A largely helical protein surface that mixes nonpolar side chains with amides and charges poses a chemical problem: a binder must cover the greasy parts without stranding polar groups that were content in water. The target here was such a protein, a member of the nucleotidyl transferase AbiEii/AbiGii toxin family from Xanthomonas (possibly a single domain of it), and the binder was a 114-residue nanobody. Every structure and every effect on binding described below was predicted by computer, not measured.

Target sequence: IDYSYLESIPQIEEVSLGADGVLRVYALPTLVAEKIRSLLQQPLRNRHRRQDILDLQHLLINRLELYNASCQKTVVEDIIIKCHDRGVPVDQGSFDQPEIHDRALADYATMADEIEGELPDFEKAFAMVRDYFRGLPWS

Starting nanobody: QVQLQESGGGLVQAGGSLRLSCAASGSIDSGNVMGWYRQAPGKQREFVAISNDEQSEAAGSVKGRFTISRDNAKNTVYLQMNSLEPEDTAVYYCNVMSLYYHYWGQGTQVTVSA

Predicted starting complex, target first:
Amino acid sequence: IDYSYLESIPQIEEVSLGADGVLRVYALPTLVAEKIRSLLQQPLRNRHRRQDILDLQHLLINRLELYNASCQKTVVEDIIIKCHDRGVPVDQGSFDQPEIHDRALADYATMADEIEGELPDFEKAFAMVRDYFRGLPWS
Amino acid sequence: QVQLQESGGGLVQAGGSLRLSCAASGSIDSGNVMGWYRQAPGKQREFVAISNDEQSEAAGSVKGRFTISRDNAKNTVYLQMNSLEPEDTAVYYCNVMSLYYHYWGQGTQVTVSA
Repeated sequence: IDYSYLESIPQIEEVSLGADGVLRVYALPTLVAEKIRSLLQQPLRNRHRRQDILDLQHLLINRLELYNASCQKTVVEDIIIKCHDRGVPVDQGSFDQPEIHDRALADYATMADEIEGELPDFEKAFAMVRDYFRGLPWS
Repeated sequence: QVQLQESGGGLVQAGGSLRLSCAASGSIDSGNVMGWYRQAPGKQREFVAISNDEQSEAAGSVKGRFTISRDNAKNTVYLQMNSLEPEDTAVYYCNVMSLYYHYWGQGTQVTVSA
């Protein structure tokens, strides 16, 4: 339903396995930046933005390289570029806007039908994403 | 409910070492992430180090001097702080987070004198 599955191809990186070959993976900073941009964009295009909160929470818990300084510099630079390309204003305080929270919260409870297991608490998941966003190296 | 108890803070001379501990109690699953943040007077809280079962990261400003480690049997995270500098003076806070919870400790003061 959401174009993010078809249009949000993150930058692909190749990781050498030595003589055994090369593994192609998505660039983690690009993936995070796309999901953050999607949350910051106008909601008329993304009735499923609530999924991006869960995806980001999962990444923040499982991919701790996202706390590396060089990675965070890339993440914030990518967010700025992607938001500017879409005409979305962005700065360190952008996730403090009530509309960002309220639109991601809308229909969040209905995601229980779309996932296996217990649906994470929205306020805790949102706060984790917001706190990460605030802590990026915005200069 | 999860409670976090930091310990190990104190006063130390520049160049010295301290080891902080943070024990989590209550309903804790094994997939959690524990970390350290600090806040100096008049400054924003900043990231120091973070760890789960497989990875760890430290802020660039402390990398090489501070090492995070975990004892999963005790649900405890440690921060070994070496080569301390006056600029490391702050209240150090532990946190724990998972898909289902995000808790902060009350903080422990670290003061590094010249």

Residues are numbered sequentially along each chain, not by an antibody scheme, and all substitutions are in the nanobody. Each mutant was built on, and compared with, the current lead, initially the starting design.

The first mutant was V33→T/S51→D/L99→G. V33, in CDR1, had rested against the target's I61 and L64, which S51 in CDR2 only grazed. L99, in CDR3, had packed against the target's Q57 and I61, its backbone hydrogen-bonding to Q57. These changes were predicted to impair binding greatly, and no reliable pose emerged. Removing nonpolar bulk while bringing polar groups toward a greasy patch was a plausible cause.

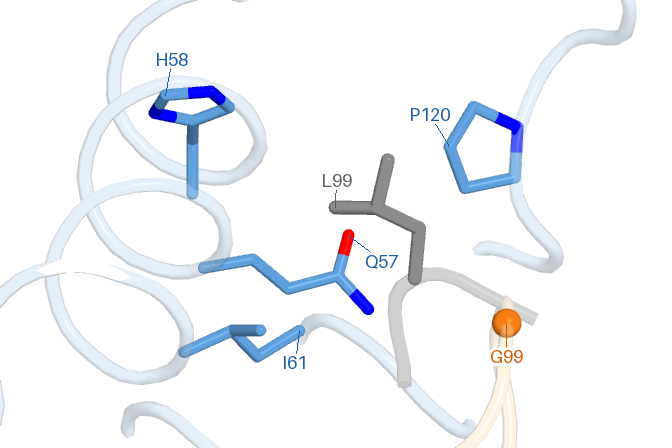
L99→G superposed near the target's Q57, H58, I61 and P120, with the old side chain gray, the new one orange and target residues blue. Each close-up shows one of several predicted models, with close polar atoms joined by dashes; some don't hold up in repeat predictions, and the text doesn't count them.

S98→Y/L99→S/Y101→D altered CDR3 alone. Besides the leucine, it replaced a serine that skimmed the target's Q57, I61 and M128 and a tyrosine that brushed its K124. The mutant was predicted to impair binding. D101 formed a salt bridge with K124, but neither Y98 nor S99 held a steady contact, and the binder's N52 lost its hydrogen bond to the target's I61 backbone. An exposed ion pair probably could not repay those losses.

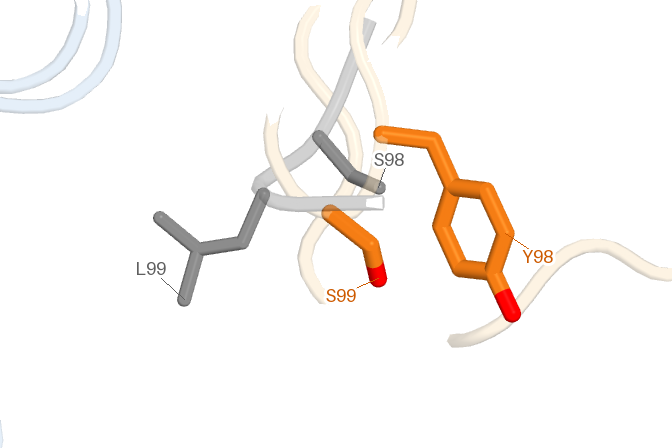
The binder's L99→S and S98→Y in close-up.

In S51→T/Q55→F/Y101→P, the best-connected residue replaced was Q55 of CDR2, which had lain against the target's L64 and hydrogen-bonded to its backbone and to E65. A severe impairment of binding was predicted, with no trustworthy pose. Phenylalanine cannot make those side-chain bonds, and proline may have distorted CDR3.

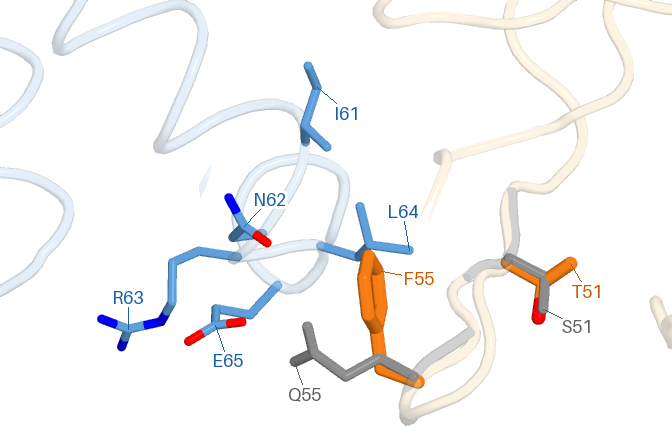
Q55→F and S51→T superposed beside the target's I61, L64 and E65.

Q55→N/S98→E/Y100→F shortened that glutamine, charged the marginal serine and removed the hydroxyl from Y100, which had packed against the target's loop residues E118 and P120. Predicted binding was greatly impaired, and the complex could not be modelled with confidence. Two substitutions were conservative, but shorter reach, a missing hydroxyl or a poorly solvated charge could each have mattered.

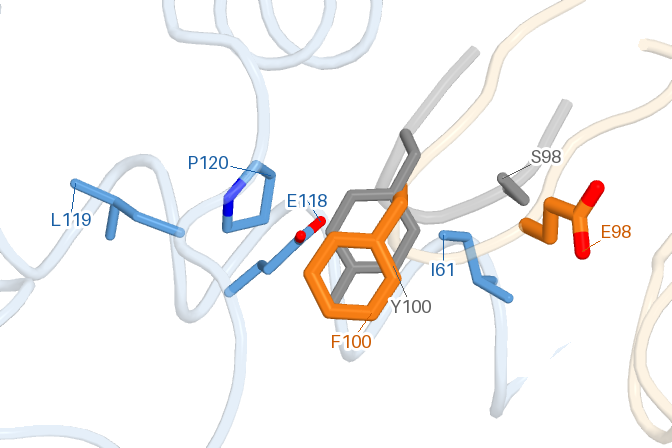
Y100→F and S98→E with the target's I61, E118, L119 and P120.

Next came I50→G/N52→P/S98→T. In CDR2, I50 had covered the target's L64 and Y67, while N52 had touched L64 and bonded to the I61 backbone. This combination was predicted to impair binding sharply, leaving the pose undefined. Glycine offers no side chain for packing, and proline may have reshaped the loop.

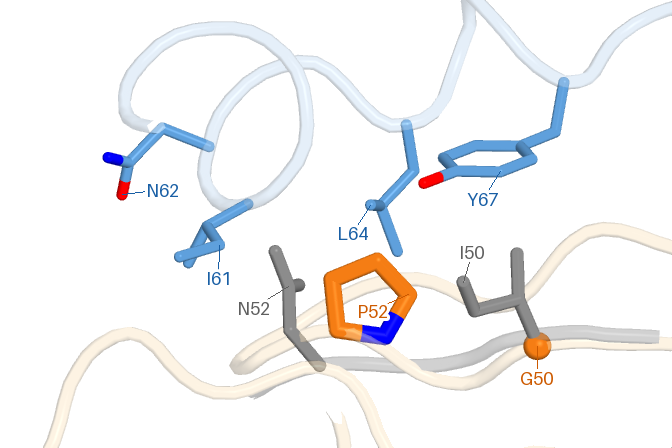
N52→P and I50→G superposed near the target's I61, L64 and Y67.

V33→I/S98→T/Y100→R enlarged the valine over the target's I61 and L64, branched the serine and replaced the ring beside its E118 and P120. The prediction was for greatly impaired binding. I33 kept the valine's partners and T98 remained marginal. R100 formed a salt bridge with E118 but gave up the ring's packing, and the binder's N52 lost its backbone partner. Charge pairing appeared a poor replacement for covering the target's proline.

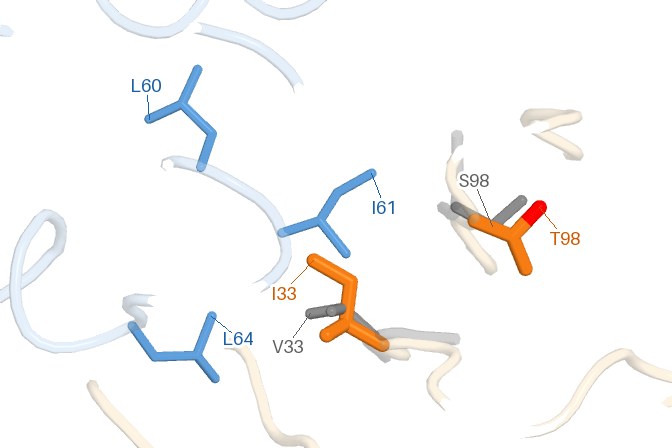
V33→I and S98→T with the target's L60, I61 and L64.

V33→E/E57→I/S98→D revisited positions 33 and 98 and changed E57 in CDR2, which had touched the target's E65, Y67 and N68 and hydrogen-bonded to N68. It was predicted to impair binding severely, and no dependable pose was found. A carboxylate facing the target's I61 and L64 would be costly to strip of water, making E33 a reasonable suspect.

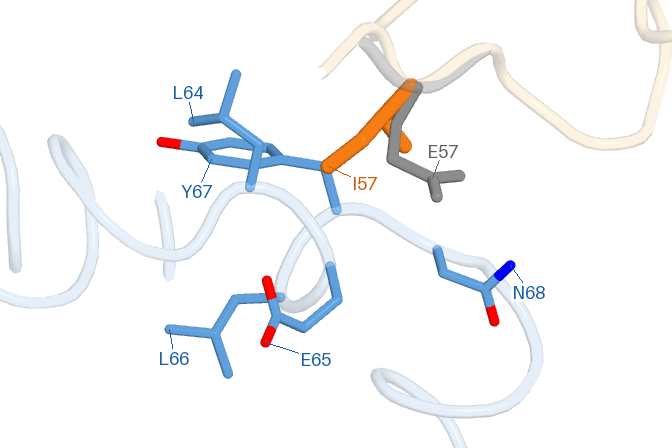
E57→I superposed near the target's L64, E65, Y67 and N68.

S51→T/L99→Y/Y101→D changed the leucine on the target's Q57 and I61, along with the residues grazing its L64 and K124. This mutant was predicted to improve binding and became the current lead. Y99 preserved the leucine's contacts, extended onto the target's H58 and P120, and hydrogen-bonded to H58 and N62. The binder's Y100 gained a backbone hydrogen bond to K124. Since T51 and D101 hardly touched the target, the likeliest contributor was tyrosine, whose ring and hydroxyl suited this partly nonpolar, partly polar spot.

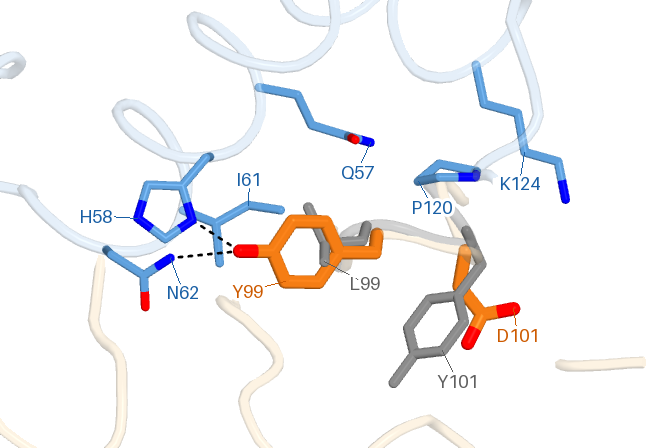
L99→Y and Y101→D with the target's Q57, H58, I61, N62, P120 and K124.

On that background, Q55→N/M97→R/S98→L altered the glutamine bonded to the target's L64 and E65, the CDR3 methionine lying on its M128, and the lightly engaged serine. Binding was predicted to be heavily impaired, and no credible pose resulted. Arginine may have forced a charge into a nonpolar contact, although the other substitutions could share the blame.

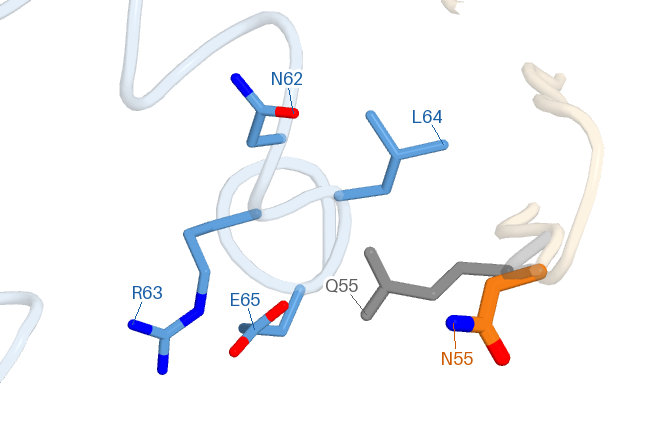
Q55→N superposed beside the target's N62, R63, L64 and E65.

I50→F/Y99→G/Y100→F replaced the isoleucine on the target's L64 and Y67, the newly installed tyrosine, and Y100, which in this lead also hydrogen-bonded to the target's E118 backbone. Together they were predicted to impair binding greatly, with the nanobody's placement uncertain. Losing the whole side chain at 99 and the hydroxyl at 100 probably removed much of the CDR3 grip.

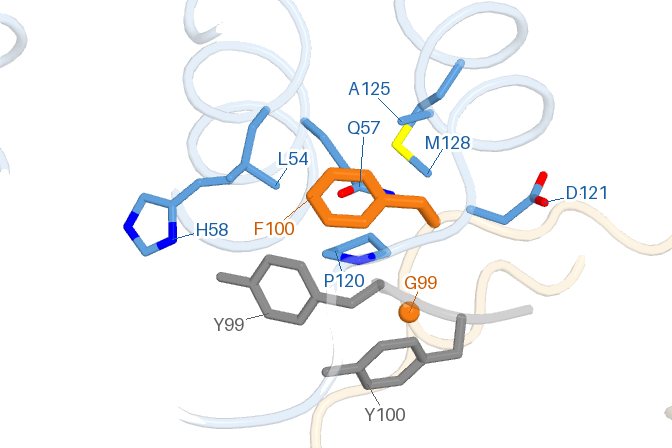
Y99→G and Y100→F superposed near the target's Q57, H58, P120 and M128.

I50→K/E57→D/Y99→M changed the same isoleucine, the glutamate now touching the target's L64, E65 and N68, and the tyrosine bonded to its H58 and N62. A large impairment of binding was predicted. K50 kept the target's Y67 but lost L64, and D57 engaged only N68. M99 packed much as tyrosine had, without the side-chain hydrogen bonds, and the backbone bond from Y100 to the target's K124 disappeared. Lysine was probably ill suited to the nonpolar patch.

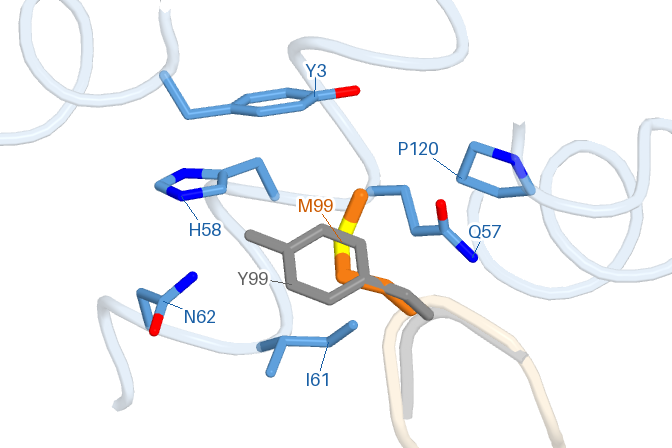
Y99→M with the target's Q57, H58, I61, N62 and P120.

In N52→I/Q55→E/S98→F, the outgoing asparagine had only packed against the target's L64 in this lead, the glutamine had bonded to L64 and E65, and the serine had made glancing contact. The set was predicted to impair binding drastically and gave no convincing pose. Glutamate cannot donate hydrogen bonds as an amide does, and may have been repelled by the target's E65.

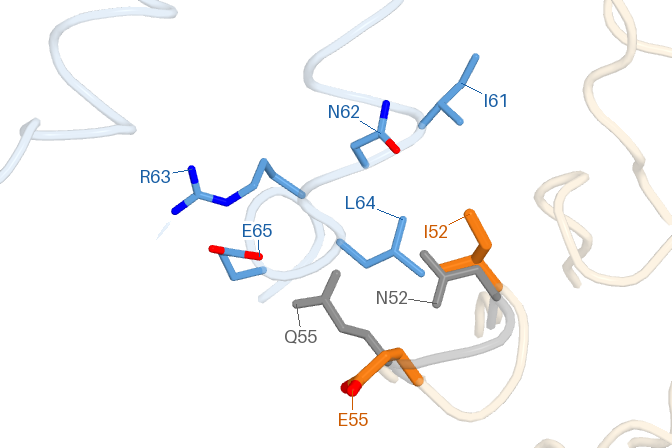
Q55→E and N52→I superposed near the target's I61, L64 and E65.

I50→M/E57→T/Y99→M returned to the residues over the target's L64 and Y67, beside its N68 and against its H58. Predicted binding was impaired, though less than with I50→K/E57→D/Y99→M. M50 retained both L64 and Y67, T57 hydrogen-bonded to N68, and the binder's D101 formed a salt bridge with K124. M99 again lacked the bonds to H58 and N62. Because both mutants carried M99, the milder result pointed to position 50 or 57, plausibly the preserved cover of L64.

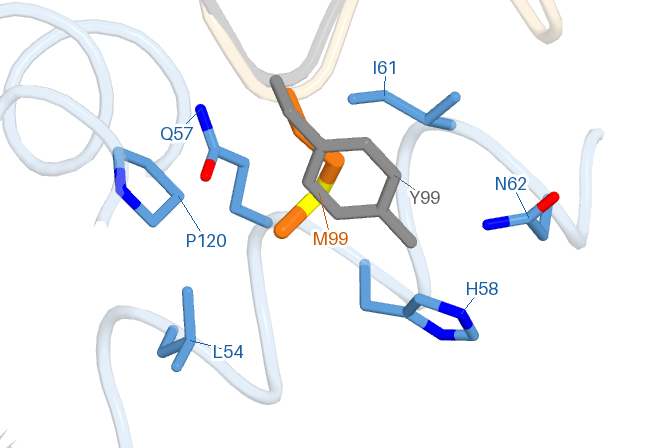
Y99→M with the target's L54, Q57, H58, I61, N62 and P120.

T51→R/Y99→V/Y100→P replaced a threonine that scarcely met the target's L64 and both tyrosines spanning its Q57, H58, E118 and P120. It was predicted to impair binding greatly. R51 stayed peripheral, V99 reached only H58, P100 touched only E118, and the binder's Q55 lost its bond to the L64 backbone. The smaller side chains apparently could not bridge the target's helix and loop.

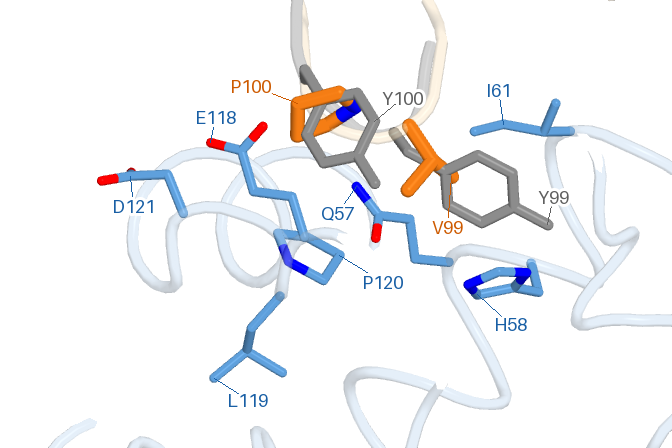
Y99→V and Y100→P with the target's Q57, H58, I61, E118 and P120.

E57→L/D101→Q/H102→Y changed the glutamate beside the target's L64, E65 and N68, the aspartate grazing its K124, and a CDR3 histidine lying on its K124, A127 and M128. The substitutions were predicted to improve binding, and all were carried forward in a new current lead. L57 packed against the target's Y67 and N68, Q101 stayed marginal, and Y102 kept the histidine's partners while hydrogen-bonding to D131. The binder's framework R45 also paired with D131, and M97 reached the target's L60 and Y67. In exchange, Q55 lost its hydrogen bonds and Y99 left the target's P120. Better packing and the removal of acids from an acid-bearing interface may both have helped, but no substitution was tested alone.

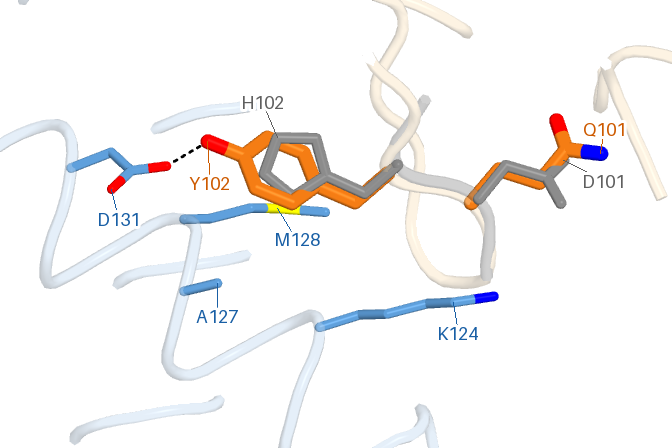
H102→Y and D101→Q with the target's K124, A127, M128 and D131.

L57→N/S98→H/Y99→R replaced the leucine on the target's Y67 and N68, the marginal serine, and the tyrosine engaging its Q57, H58, I61 and N62. Predicted binding was essentially unchanged, so the current lead stood. N57 kept the leucine's partners and bonded to the target's L64 backbone, while H98 made little contact. R99 kept the backbone bond to Q57 but otherwise touched only P120. The binder's Q55 regained its hydrogen bonds, and M97 lost the target's L60 and Y67. Gains in CDR2 may have offset losses in CDR3.

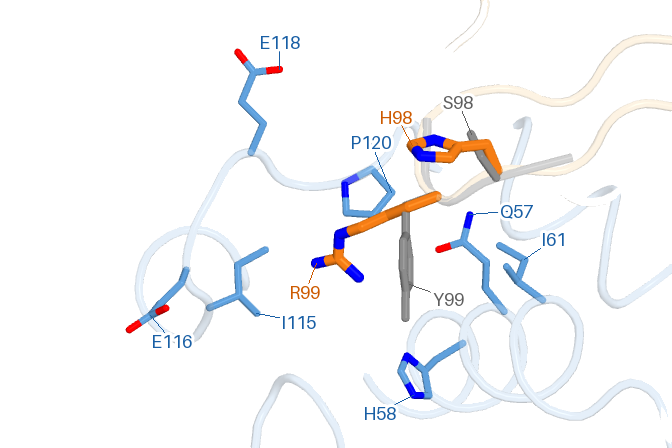
Y99→R and S98→H with the target's Q57, H58, I61, E118 and P120.

S98→L/Y99→Q/Q101→I changed the same serine and tyrosine, plus the glutamine skimming the target's K124 and M128. This was predicted to impair binding severely, and no reliable pose was obtained. Losing the ring or crowding the loop might have been responsible, but there were no contacts to decide between them.

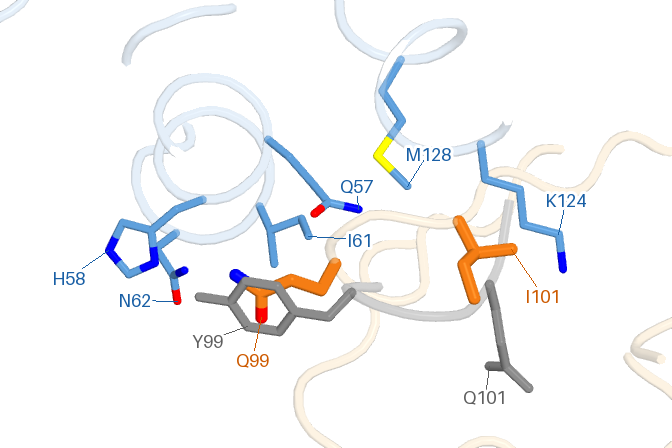
Y99→Q and Q101→I superposed near the target's Q57, H58, I61, N62 and K124.

The best design overall therefore carried S51→T/E57→L/L99→Y/Y101→Q/H102→Y. It was predicted to bind far better than the starting nanobody, with a confidently modelled interface that included a hydrogen bond from framework Q44 to the target's Q92.

Final nanobody: QVQLQESGGGLVQAGGSLRLSCAASGSIDSGNVMGWYRQAPGKQREFVAITNDEQSLAAGSVKGRFTISRDNAKNTVYLQMNSLEPEDTAVYYCNVMSYYQYYWGQGTQVTVSA

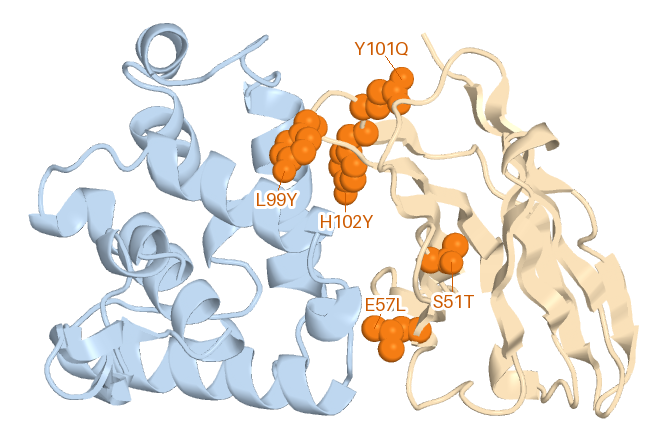
The final complex, with the target pale blue, the binder pale orange and side chains that differ from the start as orange spheres.

The predictions favored nonpolar cover for the target's L60, I61, L64, Y67 and M128, supplied by the binder's V33, F47, I50, L57 and M97. Around that patch they favored tyrosines, which could both pack and hydrogen-bond: Y99 at the target's H58, I61 and N62, Y100 at its E118 and P120, and Y102 along its K124, A127 and M128, where the binder's R45 joined it in engaging D131. There was some latitude, since asparagine at binder position 57 and arginine at 99 were tolerated together with histidine at 98.

The predictions disfavored mutants that put charges at binder positions 33, 50 or 97, shrank 99 to glycine, serine or valine, replaced Y100, or introduced proline into the contact loops. N52, Q55 and S98 appeared safest left alone, and salt bridges to the target's K124 or E118 did not rescue mutants that had lost other contacts. Because substitutions always came in groups, these preferences remained inferences: cover the nonpolar center, and meet its polar rim with side chains that pack as well as bond.